User: The target is a putative TetR family transcriptional regulator from Thermosipho.

Target sequence: MTKKEKIIKYALKEFAEKGFLAASTNTISKASKVSKGAIFYHFKNKENLYIECFKKIQGEYEKEFLKFYSKNTHLDFFEFLIKWSYKKIEIAKEKPEYLQFFKTVESIPESLKEKIFKLNQEIYSKYIPYFSEKFEKLELKENMDRNFSFKITFEILEYFSKKYYYEFESNLEKIMEEIEKVINIIKFGILK

Starting nanobody: QVQLQESGGGLEQAGDSLRLSCAASGLIFSISDMGWFRQAPGKEREFVAYINGIDGSTYYTNSVKGRFTISRDNAKNTVYLQMNSLKPEDTAVYYCARISWFRFILPFASEIYWGQGTQVTVSS

Reply: All structures and binding outcomes here are computed, not measured.

User: What happens to binding with N52->D and F102->I in the nanobody?

Reply: Predicted binding decreases. In CDR2, D52 turns a hydrogen bond with target K162 into a salt bridge. In CDR3, the smaller I102 keeps target Y124 and F154 but loses I128. Either edit could be responsible, and the starting design remains the parent.

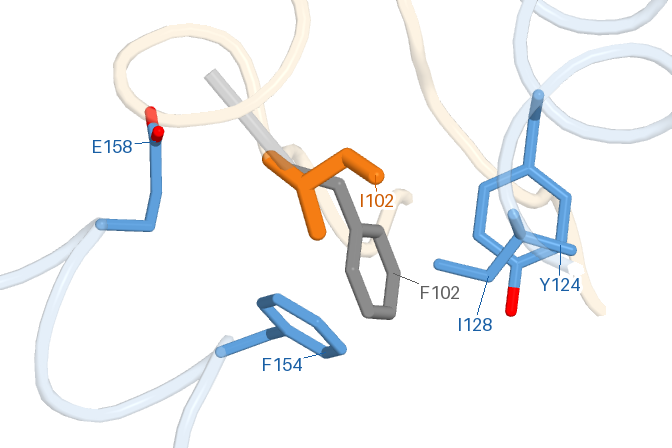
F102->I beside target Y124, I128 and F154, with the old side chain gray, the new one orange and target residues blue. Here and below, any dashes link polar atoms that lie close in one sampled model; a bond that most other predictions lack is treated as absent in the text.

User: Does the F104->L, F108->Y mutant bind more tightly than the parent?

Reply: No, far less tightly, the predictions say. In the parent's CDR3, F104 lies against target L81, F154, L157 and I179, and F108 against target F54 and F102. The mutant cannot be placed reliably, so its contacts offer no explanation.

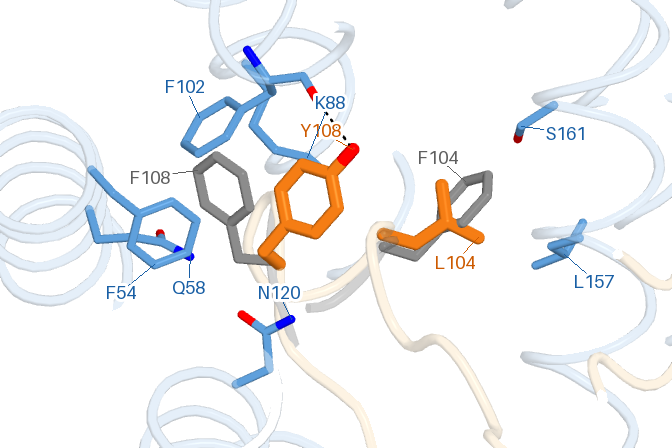
F104->L and F108->Y with target F54, K88, F102 and L157.

User: Do D55->V and I105->Q improve or spoil binding?

Reply: They are predicted to spoil it badly. D55 in CDR2 only grazes target K162, whereas I105 nestles among target Y127, I128, F131 and F154. No dependable complex emerges, but burying a polar amide in that greasy pocket is plausibly costly.

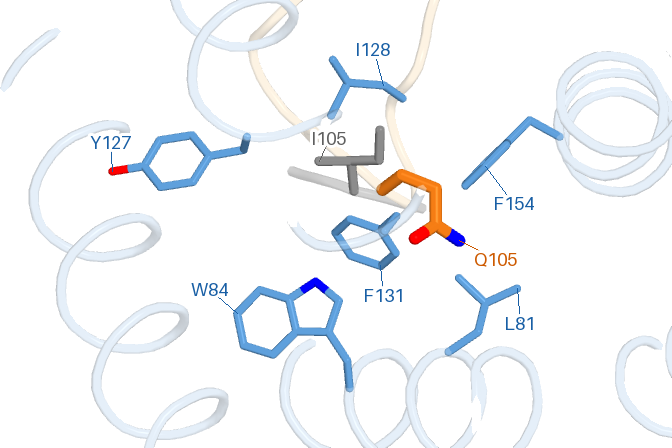
I105->Q, overlaid on the parent's pose, among target Y127, I128, F131 and F154.

User: True or false: F104->L, F108->I and E111->K together favor binding.

Reply: False; they disfavor it in the predictions. L104 retains target L157 but loses most of the ring's packing, while I108 trades target F54 for V105. Reversing the charge at CDR3 position 111 removes a salt bridge to target K151. Any of these losses may contribute.

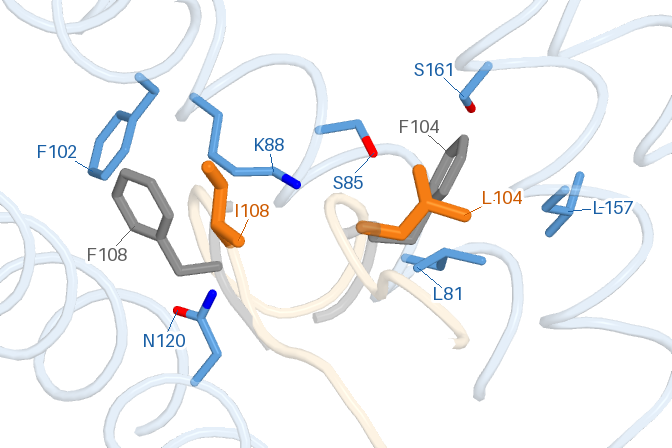
F104->L and F108->I with target L81, F102, N120 and L157.

User: What happens with F102->H and F108->G?

Reply: Computed binding increases, and this mutant becomes the parent. H102 packs only against target Y124. G108 gives up target F54 and F102, and its backbone hydrogen bond moves from target N120 to Q58. Lost packing hardly explains a gain, though glycine may relax the loop, and binder F29 now reaches target I152 and E155.

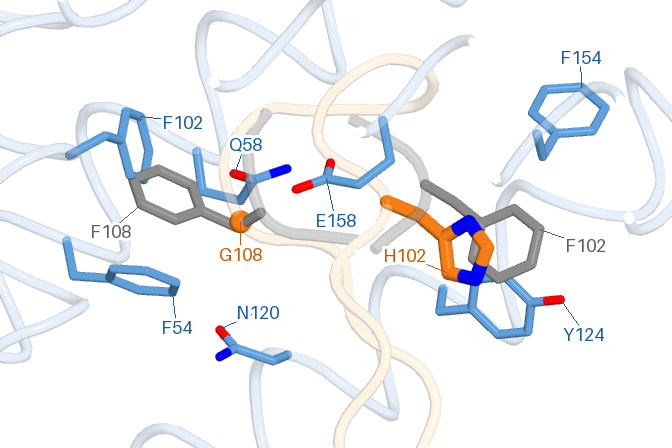
F108->G and F102->H with target F54, Q58, N120 and Y124.

User: Does the I28->F, F29->L, G108->L mutant bind more tightly?

Reply: No, less tightly, as modelled. In CDR1, F28 leaves target F148 and I152, and L29 leaves target I152 and E155. L108 recovers packing against target F54 and F102, which apparently either fails to compensate or carries its own cost.

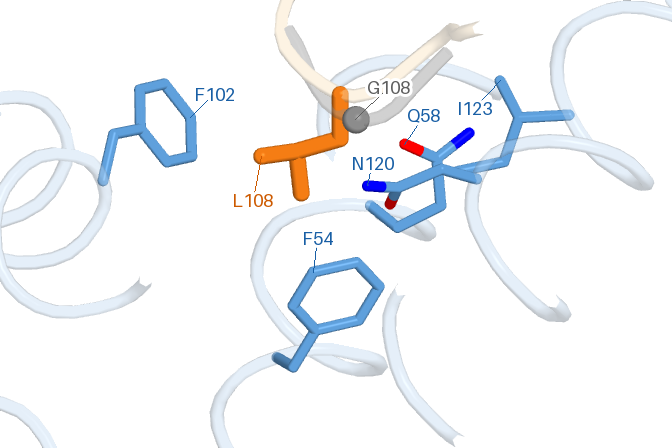
G108->L beside target F54, Q58 and F102.

User: Do L106->M, S110->V and Y113->E improve or spoil binding?

Reply: They improve predicted binding, and all three CDR3 edits carry forward. The longer, flexible M106 keeps leucine's partners and adds target E62 and F65. V110 retains the backbone bond to target N120 and now packs against it too. E113 forms a salt bridge with target K151, which tyrosine only brushed in the parent. Each looks useful, but none is tested alone.

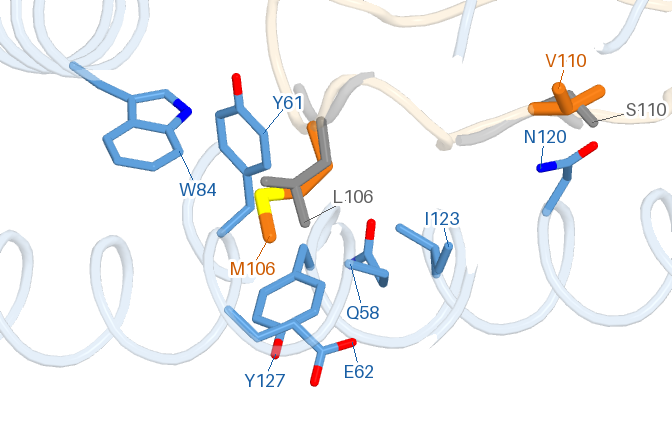
L106->M and S110->V with target Y61, E62, W84 and N120.

User: True or false: F104->L, G108->S and A109->P favor binding.

Reply: False; they are expected to disfavor it. L104 again sheds most of the ring's contacts. S108 adds a hydrogen bond to target N120, and P109 keeps alanine's partners, target I123 and Y124. Lost packing or a stiffer loop could be the cause.

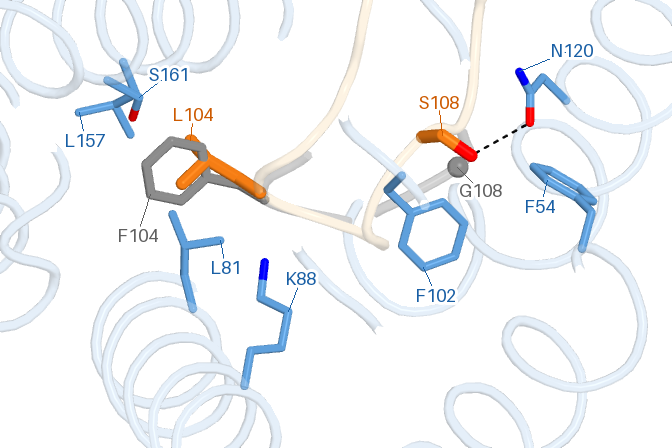
F104->L and G108->S with target L81, F102, N120 and L157.

User: What happens with I31->K and V110->I?

Reply: Predicted binding stays about level, so the parent is kept. CDR1 position 31 goes from skimming target Y159 to having no stable partner. The larger I110 adds target F117 while holding N120, without a net benefit for the pair.

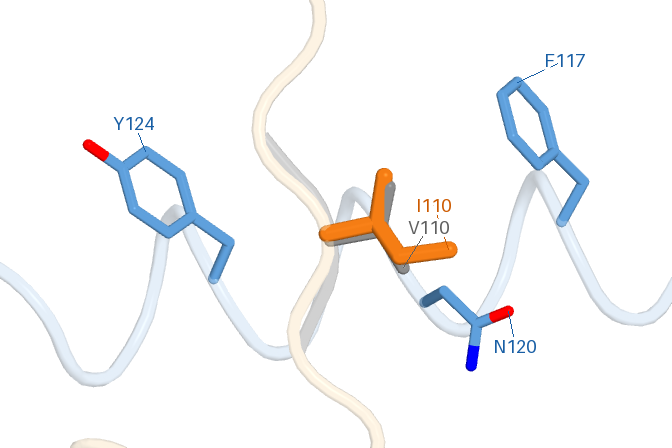
V110->I beside target F117, N120 and Y124.

User: Does the I28->Y, F104->S mutant bind more tightly?

Reply: No, about as tightly in the predictions, and the parent stands. Y28 loses target I152 and E155, while little S104 keeps only target L157 and the backbone bond to K88. The contacts do not explain this tolerance, which suggests the F104 ring is dispensable here.

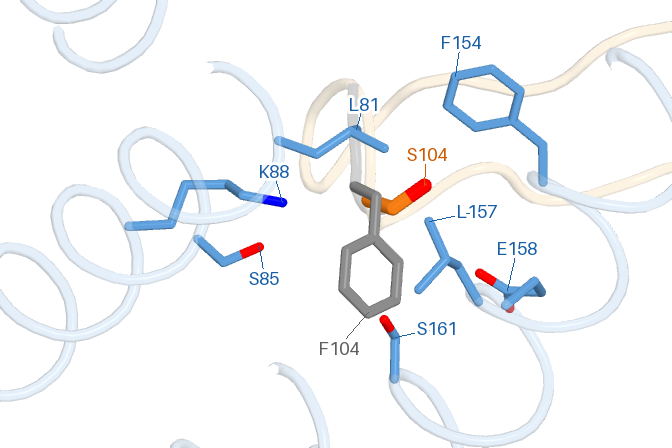
F104->S among target L81, K88, F154 and L157.

User: Do R98->K and I105->F improve or spoil binding?

Reply: They seem to do neither, as computed, and are dropped. In CDR3, K98 preserves the salt bridge to target E155 without arginine's closeness to the positive K151. F105 loses target Y124 and Y127 but reaches F77, L81 and L157, so this pocket appears to accept a larger hydrophobe.

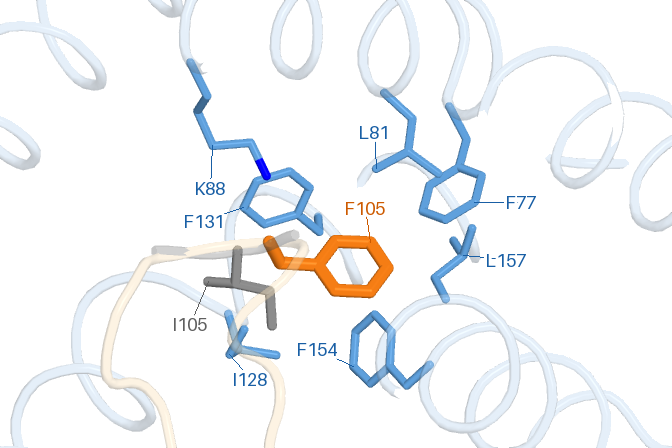
I105->F among target F77, L81, F131 and F154.

User: True or false: Y59->H, F104->R and G108->Y favor binding.

Reply: False; modelled binding is essentially unaffected, leaving the parent in place. CDR2 position 59 stays peripheral. R104 exchanges some packing for hydrogen bonds to target S85 and S161, but approaches the positive K88. Y108 adds packing and a hydrogen bond with target F102. Gains and costs may cancel.

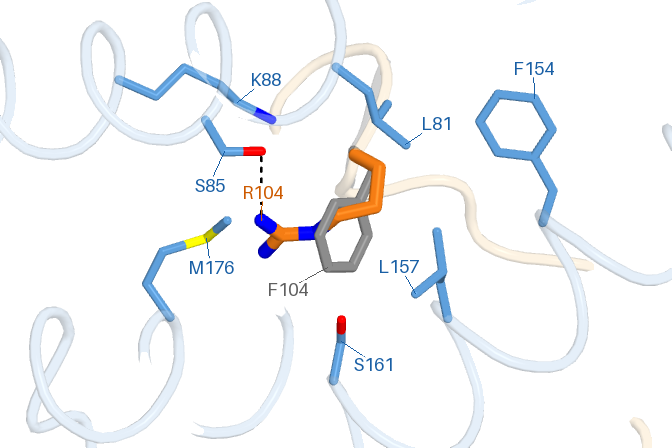
F104->R among target S85, K88, L157 and S161.

User: What happens with I54->M and R103->D?

Reply: Predicted binding increases, making this the new parent. In CDR2, M54 keeps target K162 and extends to Y159. In CDR3, D103 keeps its backbone bonds but replaces a salt bridge to target E158 with a like-charge encounter. That looks unfavorable; methionine's reach, or binder W101 newly meeting target F117 and N120, may outweigh it.

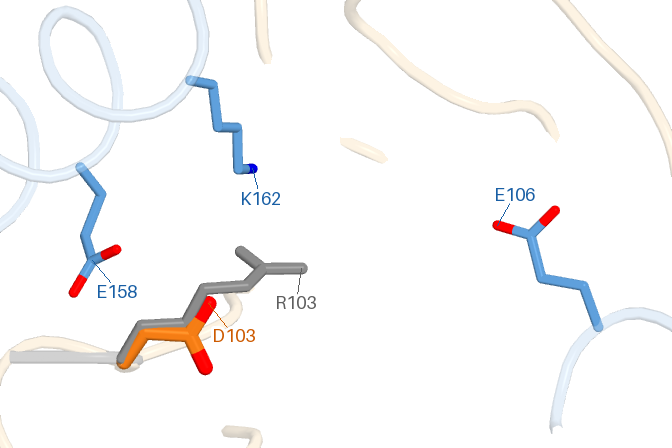
R103->D beside target E106, E158 and K162.

User: Does the R98->E, S100->R mutant bind more tightly?

Reply: No, it is predicted to bind less tightly. E98 puts a negative charge by target E155, its former salt-bridge partner. R100 takes over that bridge, where serine hardly made contact, but sits near target K151. Repulsion may contribute, as may binder L27 losing target F148, K151 and E155.

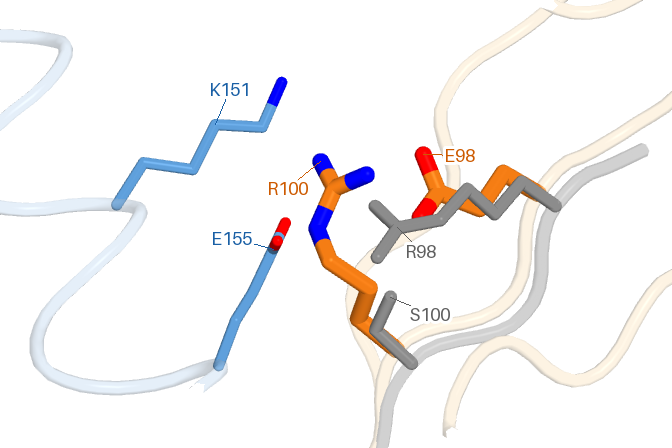
R98->E and S100->R beside target K151 and E155.

User: Do S100->R, I105->L and I112->F improve or spoil binding?

Reply: They spoil computed binding. L105 keeps most of its pocket but loses target Y124, and F112 in CDR3 keeps target F117 and Q121. R100 again bridges to target E155 near K151 while binder L27 loses both, hinting that arginine crowds this patch.

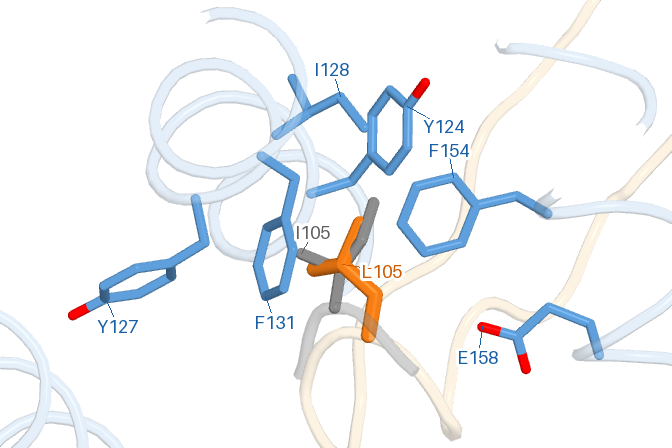
I105->L among target Y124, Y127, F131 and F154.

User: True or false: A109->M and I112->H favor binding.

Reply: False; the predictions strongly disfavor them. The parent's A109 rests on target I123 and Y124, and its I112 on target F117 and Q121. Methionine may be too bulky or histidine too polar, but the mutant's placement is too uncertain to tell.

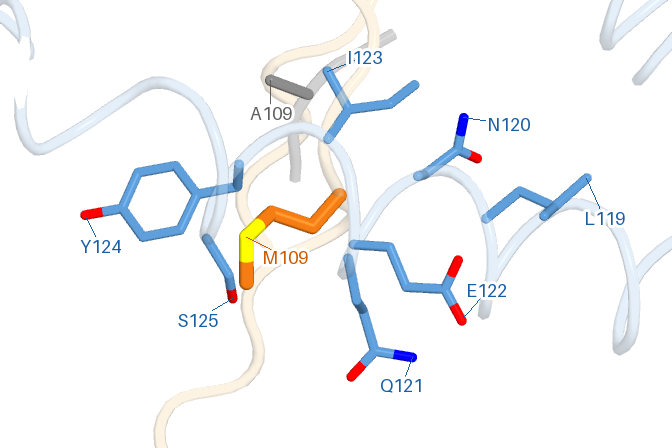
A109->M, overlaid on the parent's pose, beside target N120, I123 and Y124.

User: Which design is best overall?

Reply: The parent carrying I54->M, F102->H, R103->D, L106->M, F108->G, S110->V and Y113->E. Its predicted binding is far better than the start's, with a confidently modelled interface.

Final sequence: QVQLQESGGGLEQAGDSLRLSCAASGLIFSISDMGWFRQAPGKEREFVAYINGMDGSTYYTNSVKGRFTISRDNAKNTVYLQMNSLKPEDTAVYYCARISWHDFIMPGAVEIEWGQGTQVTVSS

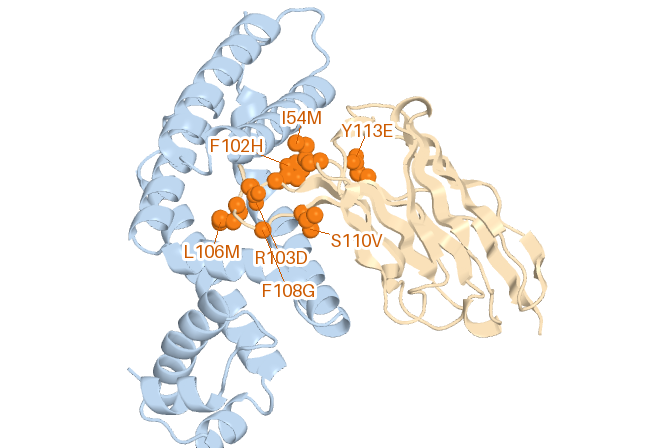
The final complex, with the target pale blue, the binder pale orange and changed side chains as orange spheres.

User: What does this target want from a binder?

Reply: The predictions favor a largely hydrophobic CDR3 against its helices, with backbone hydrogen bonds to target W84, K88, N120 and E158. Because edits come in groups, individual preferences are inferences.

On the binder, the favored pattern is isoleucine or phenylalanine at 105, methionine at 106, small residues at 108 and 109, and branched hydrophobes at 110 and 112. Acidic residues at 111 and 113 suit target K151, a basic residue at 98 suits target E155, and methionine at 54 spans target Y159 and K162. Binder H102 and D103 belong to improved designs despite losing contacts.

Binder F104 packs broadly, yet serine and arginine are tolerated, while every mutant with leucine there fares worse. The predictions also caution against glutamine at 105, arginine at 100, charge reversal at 98 or 111, and methionine at 109 paired with histidine at 112.